Substitutions in a minibinder against a Natronoarchaeum DUF7344 protein

The target is a DUF7344 domain-containing protein from Natronoarchaeum, with this sequence: MRSRENYATDAVFECLAESARRAVIEVLCDRTTATLDELADAVAEQGDTRGGPADRLVPELHHRHLPKLADAGLVEYDAEGGVVEATERTRAADVVAQSVEQCSLLSPDVDATGGEPVHLD

The site is mostly helical and brings a stretch near the target's N-terminus together with one near its C-terminus. The starting design is a 92-residue minibinder: SDLAEELMEKLEELLRKYFDEGDEDYNQLSLIVEGIVALFKYIKAGRISKERFKNILDRYEEKLGEENPLYKKIMEEMKEIVEEALKKAESQ

Structure prediction before any mutation:
Amino acid sequence: MRSRENYATDAVFECLAESARRAVIEVLCDRTTATLDELADAVAEQGDTRGGPADRLVPELHHRHLPKLADAGLVEYDAEGGVVEATERTRAADVVAQSVEQCSLLSPDVDATGGEPVHLD
Amino acid sequence: SDLAEELMEKLEELLRKYFDEGDEDYNQLSLIVEGIVALFKYIKAGRISKERFKNILDRYEEKLGEENPLYKKIMEEMKEIVEEALKKAESQ
Repeated sequence: MRSRENYATDAVFECLAESARRAVIEVLCDRTTATLDELADAVAEQGDTRGGPADRLVPELHHRHLPKLADAGLVEYDAEGGVVEATERTRAADVVAQSVEQCSLLSPDVDATGGEPVHLD
Repeated sequence: SDLAEELMEKLEELLRKYFDEGDEDYNQLSLIVEGIVALFKYIKAGRISKERFKNILDRYEEKLGEENPLYKKIMEEMKEIVEEALKKAESQ
């Protein structure tokens, strides 16, 4: 279990860790609003989502991705109406999302063997 | 950590100099602040280099400036605050 501060700052990177969620943000920056089906089609065309066509993506968007994005205020999701809308945070989320892709969790620069170790706090 | 908390507080204080909390500008830029603090934690954890961090902040500044020149100015000020925080992390 994490502290509240860590949850807040880590939450944006965690929310944007999956490529499907980053693709949702990108689509909404362009379109401002989309139906769930339109979003699934666009995300399937942009992303390297494994598991087949957009109709398989719809349940994952509905049950997992859109609720997580909405909880962070990065989209608004009307599940009954099947409509997803950008918020005032969506464009900033797209800016941050590009740095998530650049932050390789598998390739830290600190282990460059030619330098002195960084002293930890 | 305390340094990351201090950085968050200083960046939020900067935003309050320009906007009221709850304003669209504040809500948008507060997400940028969250991203910056997360990246700062990654430096301390050894997951990204300081050079890559600074390049990412330059990219944030560029993209935000395309939206609003005032955002570019604010980002420049954020980078100064971040630089001070990095120096504190080095000196412990």

At the outset, binder helix 2 lies against target T9, V12, F13, E88, R89 and A92, while helix 3 runs along target V95, V96 and S99. All structures and binding changes here are computed from modelled interfaces rather than measured. Each variant is built on the best design so far and compared with it.

L31->V, in binder helix 2, gives a predicted gain and is carried forward. Leucine sits among target V12, L74, R89, A92 and A93. Valine keeps these neighbours except L74, and the binder shifts. The shorter hydrophobic side chain may let the helix settle more comfortably against the target.

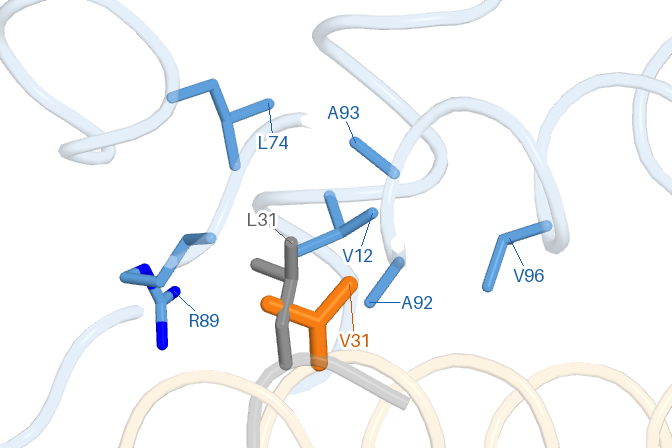
L31->V, with the old side chain in gray, the new one in orange, and target V12, L74, R89, A92, A93 and V96 in blue. These views use one predicted model apiece and draw its polar contacts as dashes; the text goes by what most predictions agree on, which may be fewer bonds.

N27->R, Q28->N and K44->N, all in helix 2, bring a large predicted loss. Binder N27 hydrogen-bonds to target E88 and R89, Q28 grazes the same area, and K44 has no lasting contact. The variant cannot be placed reliably. An arginine beside target R89 could cause repulsion, but the three substitutions cannot be separated.

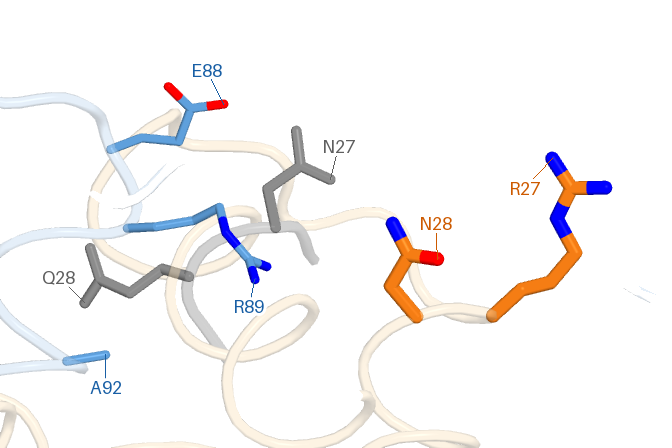
N27->R and Q28->N, overlaid on the earlier pose beside target E88, R89 and A92.

For G35->A in helix 2, the predicted effect is strongly negative. Glycine lies just within reach of target F13 and V96, and with alanine no dependable binding arrangement emerges. Since only a methyl group is added, the likely explanation is that the helix passes too close to the target here to fit a side chain.

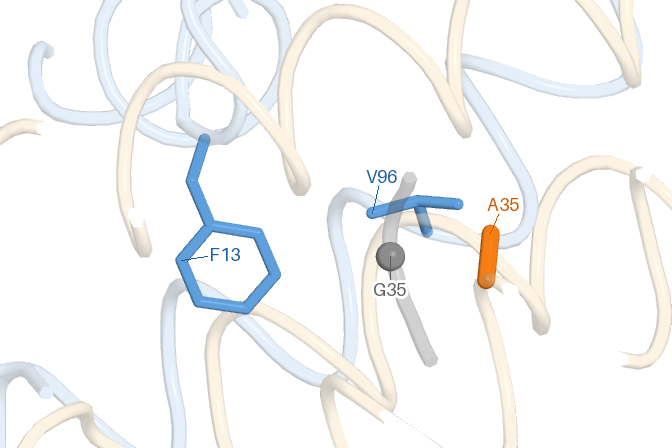
G35->A, overlaid on the earlier pose beside target F13 and V96.

Pairing M8->F in helix 1 with E24->K in helix 2 produces a large predicted loss. Binder M8 has no consistent partner at this stage, whereas E24 rests against target E88. Lysine might seem a better match for that glutamate, yet the variant's placement is uncertain, and the contacts do not explain why.

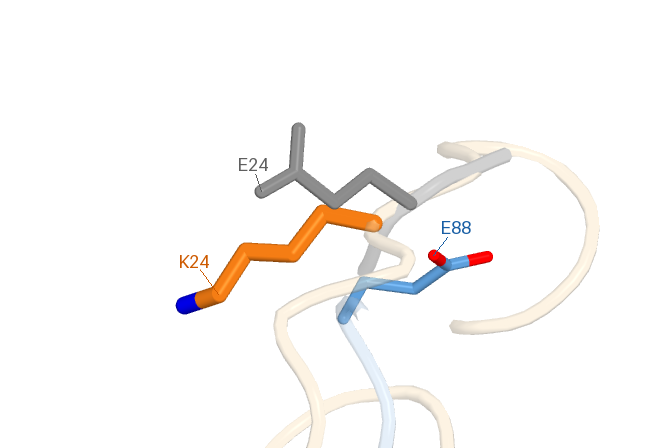
E24->K, overlaid on the earlier pose beside target E88.

Q28->D in helix 2 and K63->R in helix 3 have a strongly negative predicted effect. Arginine keeps lysine's contact with target V95 and adds a salt bridge to D94 and a hydrogen bond to Q98. The binder moves, however: its M8 reaches target T9, while its E24 and Y42 leave target E88 and C103, respectively. The new aspartate also puts a negative charge near target E88, which may contribute.

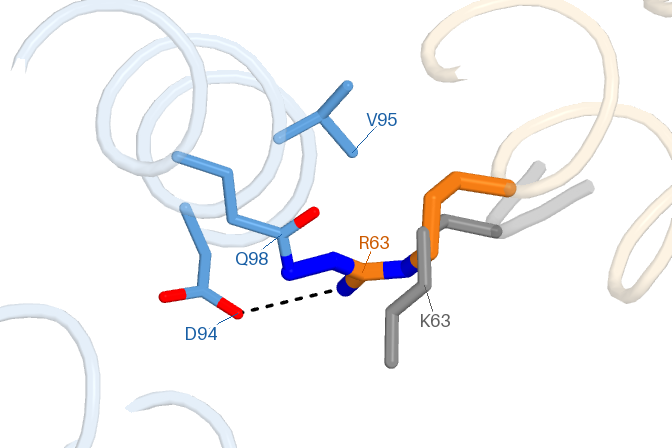
K63->R with target D94, V95 and Q98.

S1->P at the N-terminus, with R52->K and R59->N in helix 3, is predicted to be neutral and is not kept. Binder position 52 trades target L106 for contact with C103 and a hydrogen bond to the Q102 backbone. Position 59 loses its hydrogen bond to target Q98, position 1 its faint contact with target D121, and binder Y42 leaves target C103. These exchanges may roughly cancel.

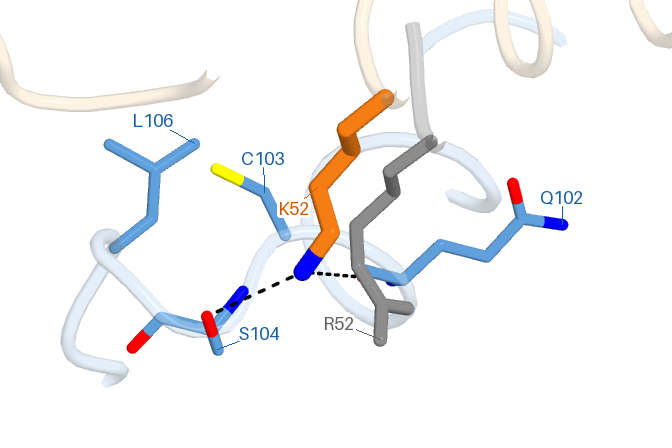
R52->K with target Q102, C103, S104 and L106.

Combining L39->M in helix 2 with K63->R leads to a predicted loss. Methionine retains leucine's contact with target F13 and extends to L105, and arginine again bonds to target D94 and Q98. The added contacts do not account for the result, though the accompanying shift of the binder could mean a poorer overall fit.

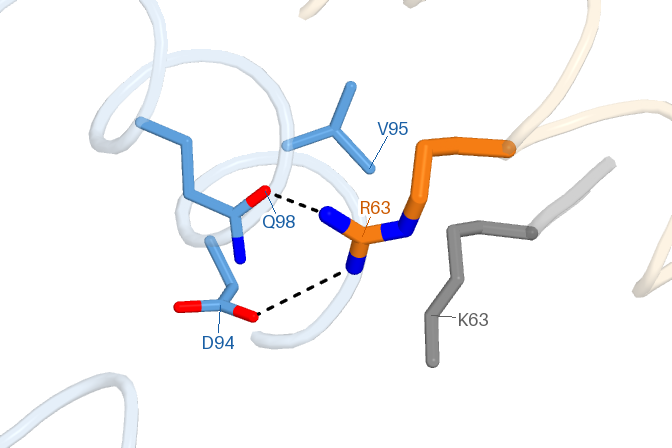
K63->R beside target D94, V95 and Q98.

With R52->T, Y60->I and K63->R together in helix 3, the predicted loss is large. Tyrosine covers target V95, V96 and S99 and hydrogen-bonds to S99, while isoleucine here only skims V95 and S99. Threonine gives up target L106, and the new arginine bonds to target Q102. Binder V31 and Y42 also lose target V12 and C103, respectively, suggesting a wider disturbance that cannot be assigned to one substitution.

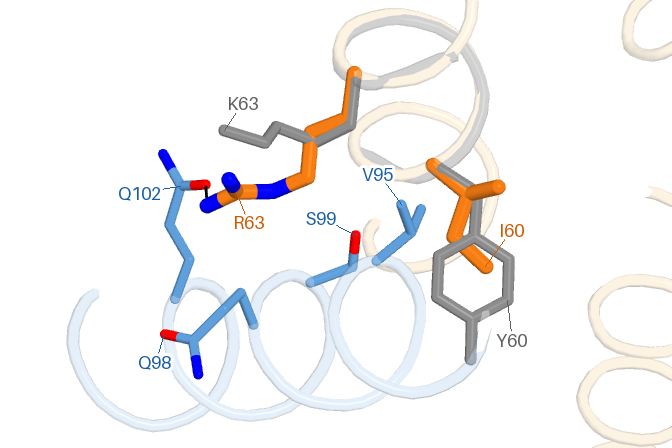
K63->R and Y60->I with target V95, Q98, S99 and Q102, the old binder overlaid on the new pose.

G35->A together with K54->L in helix 3 gives a large predicted loss. Binder K54 makes no regular contact with the target, and the variant finds no convincing pose. Alanine at position 35 does the same on its own, so crowding near target F13 and V96 is a plausible cause.

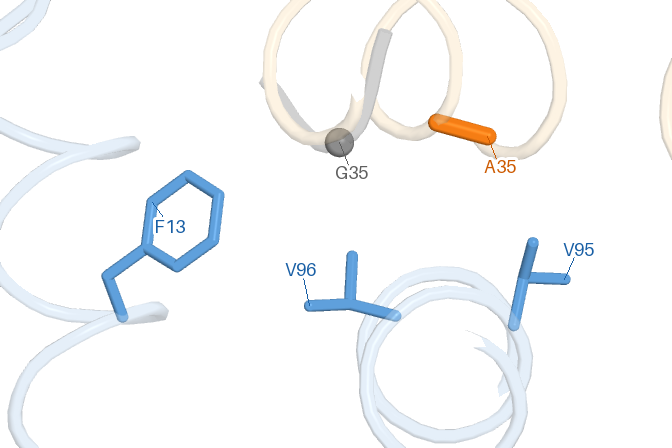
G35->A with target F13, V95 and V96.

A38->G in helix 2 and E67->M in helix 3 yield a predicted gain, and both are kept. Alanine presses against target F13, which glycine only brushes. Methionine stays against target R91 without glutamate's salt bridge. The binder shifts, perhaps because the F13 ring has more room or because methionine suits the aliphatic part of R91; either substitution could be responsible.

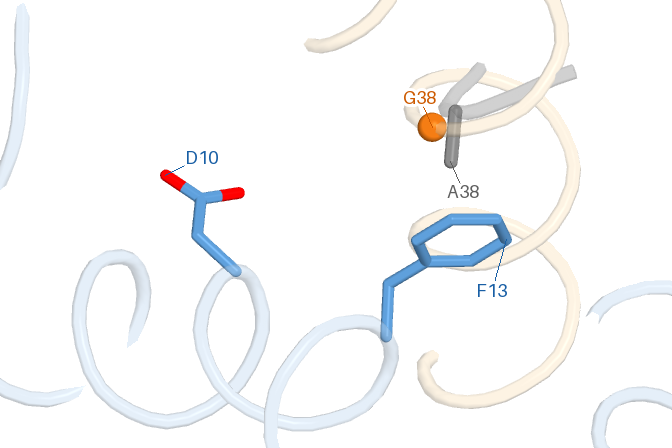
A38->G with target D10 and F13.

The predicted effect of G38->K is negative. Lysine lies against target F13 and forms a salt bridge with D10, but the binder is displaced. Its Y42 and I48 meet target L105, while its L39 loses target S99 and its Y42 loses target C103. A long side chain here seems to cost more in fit than the charge pair returns.

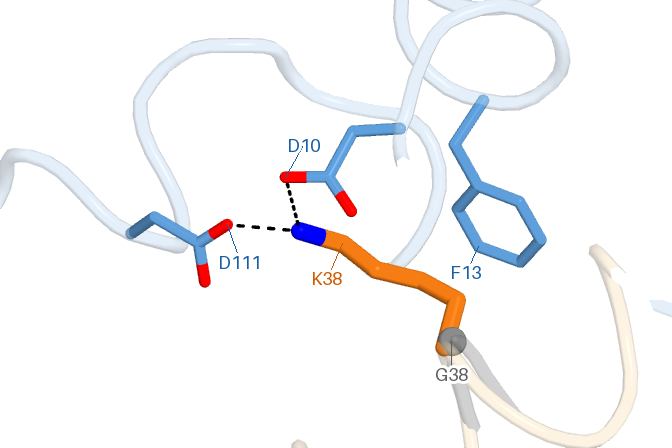
G38->K with target D10, F13 and D111, the old binder overlaid on the new pose.

S30->Y, V31->W and I32->W in helix 2 cause a large predicted loss. Serine hydrogen-bonds to target R89, valine fits against target R89, A92 and A93, and isoleucine against target A92 and V95. With three aromatic replacements, the binder has no well-defined position. This closely fitted stretch probably cannot take so much bulk.

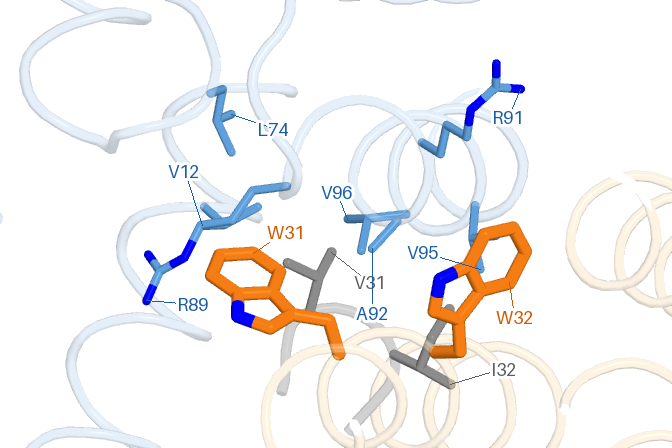
V31->W and I32->W with target V12, L74, R89, A92 and V95.

E34->D in helix 2 makes essentially no predicted difference, so glutamate stays. Both acids touch target T9 and V12, but the shorter aspartate lacks the hydrogen bonds to the target backbone at A11 and V12. Those bonds appear to offer little net benefit, possibly because forming them strips water from a charged group.

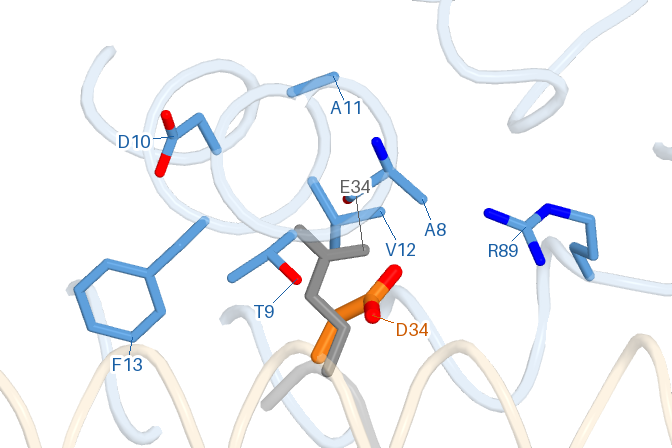
E34->D with target A8, T9, A11 and V12.

For Q28->S and E34->V in helix 2, plus I48->L in the following loop, the predicted effect is positive, and all three carry forward. Serine replaces glutamine's glancing contacts with a hydrogen bond to the backbone of target E88. Valine sits against target A8, T9 and V12, a largely nonpolar patch that plausibly suits it better than an acid. Leucine meets target C103 more lightly than isoleucine does. Binder A4, E5 and M8 now reach target E5, although binder S30 loses its bond to target R89 and binder L39 leaves target F13. No single substitution can be credited.

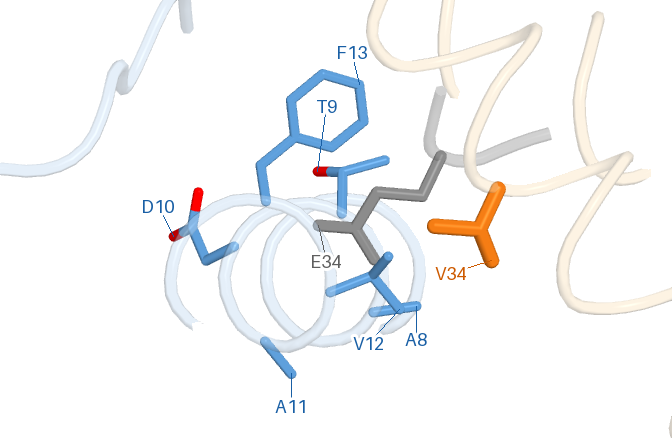
E34->V with target A8, T9, V12 and F13.

R47->F, in the loop after helix 2, results in a predicted loss. Arginine hydrogen-bonds to target S107 and leans on V118. Phenylalanine makes no persistent contact, and the binder adopts a different pose. A long, polar side chain may help hold this loop against the target's C-terminal region.

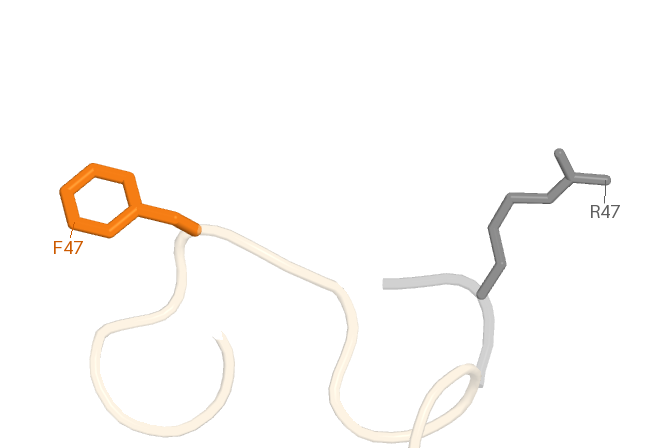
R47->F, with the old binder overlaid on the new pose.

E5->K in helix 1, N27->E in helix 2 and L48->F in the loop have a negative predicted effect. Lysine removes a like-charge pairing with target E5 but gives up a hydrogen bond to target S3. Position 27 exchanges hydrogen bonds to target E88 and R89 for a salt bridge to R89, and binder S28 loses its bond to target E88. Phenylalanine makes firmer contact with target C103. The lost hydrogen bonds may outweigh the better charge matching.

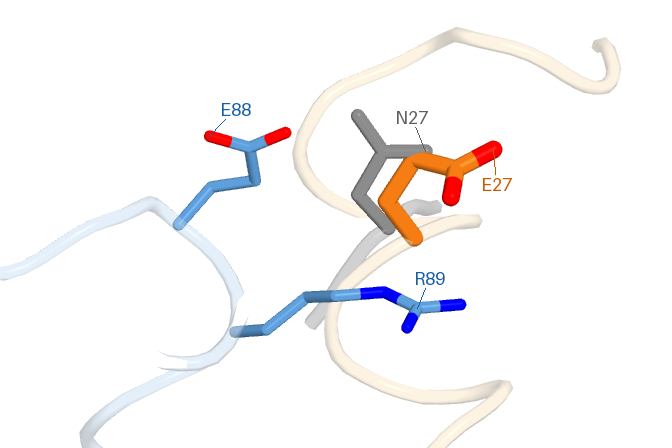
N27->E with target E88 and R89.

E9->K, K41->T and M67->E, one in each helix, add up to a predicted loss. Binder K41 forms a salt bridge with target E5, hydrogen-bonds to N6 and T9, and touches L120. Threonine keeps none of this, and binder V37 also leaves target E5 and T9. Position 9 stays off the interface and position 67 still meets target R91. Losing K41 is thus a likely cause, though reversing the earlier E67->M may matter too.

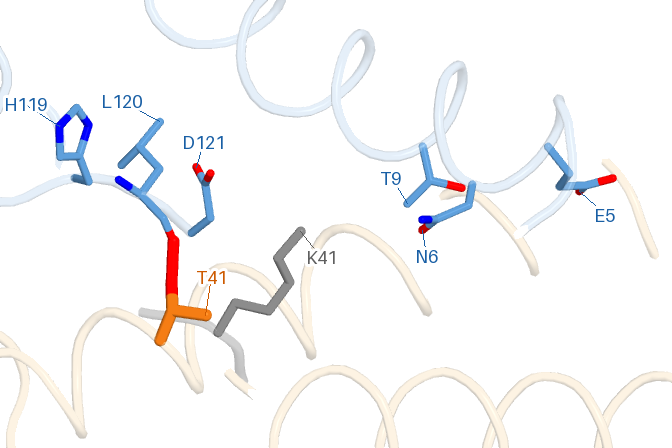
K41->T with target E5, N6, T9 and L120.

Y60->I on its own has a neutral predicted effect and is not adopted. Isoleucine holds target V95 and S99 but loses V96 and the hydrogen bond to S99. Binder L39, R59 and K63 pick up target F13, S99 and Q98, respectively, which may compensate. Tyrosine appears dispensable in this background, so the earlier loss involving Y60->I need not stem from it.

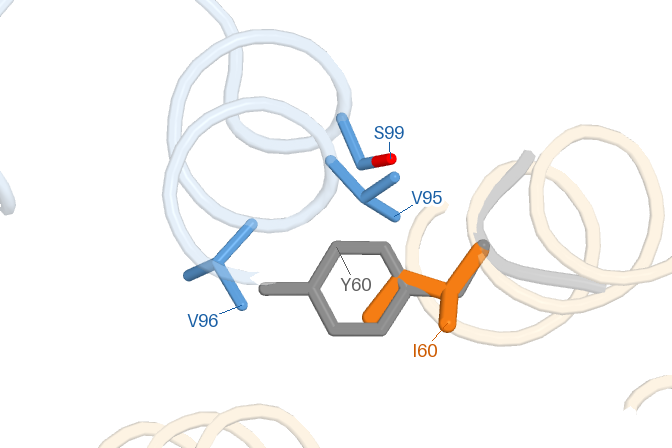
Y60->I with target V95, V96 and S99.

L48->I, which restores the starting residue, shows neither a predicted gain nor a loss, and leucine stays. Both side chains only graze target C103, and binder R52 takes up contact with target L106. This suggests that the earlier gain involving I48->L owes more to Q28->S, E34->V or both.

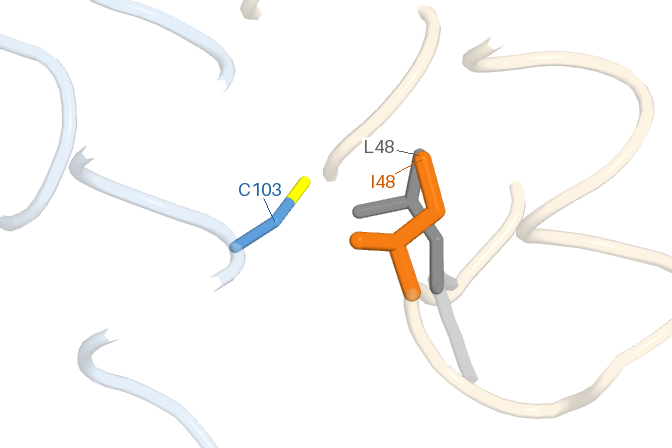
L48->I with target C103, the old binder overlaid on the new pose.

The best design overall carries Q28->S, L31->V, E34->V, A38->G, I48->L and E67->M. It shows a large predicted gain over the start and has a confidently modelled interface. Its sequence is: SDLAEELMEKLEELLRKYFDEGDEDYNSLSVIVVGIVGLFKYIKAGRLSKERFKNILDRYEEKLGEMNPLYKKIMEEMKEIVEEALKKAESQ

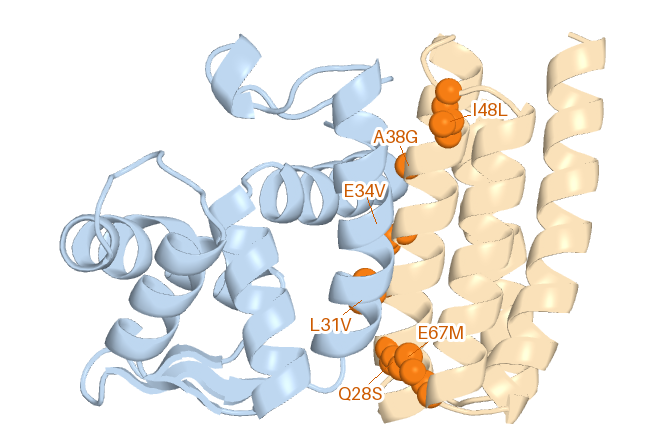
The final complex, with the target in pale blue, the binder in pale orange and the side chains that differ from the start as orange spheres.

Against this target, the predictions favor a binder whose helix 2 presents a compact, nonpolar face. Binder V31 and I32 cover the area around target A92, V34 meets target A8, T9 and V12, and glycines at 35 and 38 appear to leave room for target F13. Single substitutions support V31, G35 and G38 over the respective alternatives of leucine, alanine and lysine, while the evidence for V34 comes from a combined change.

Around that face, the predictions favor side chains that can hydrogen-bond: binder N27 and S28 near target E88 and R89, binder K41 near target E5, N6 and T9, and binder R47 near target S107. Of these, only R47 is tested alone. Helix 3 adds packing through I56, Y60, K63 and M67 along target S99, V95 and R91. Binder position 60 accepts tyrosine or isoleucine, and position 48 leucine or isoleucine.

The predictions argue against adding even a methyl group at binder position 35, placing lysine at 38, loading positions 30 to 32 with aromatics, or putting phenylalanine at 47. They also give no reason to trade close fit for extra salt bridges, since the variants that add one at binder position 27, 38 or 63 all show a predicted loss.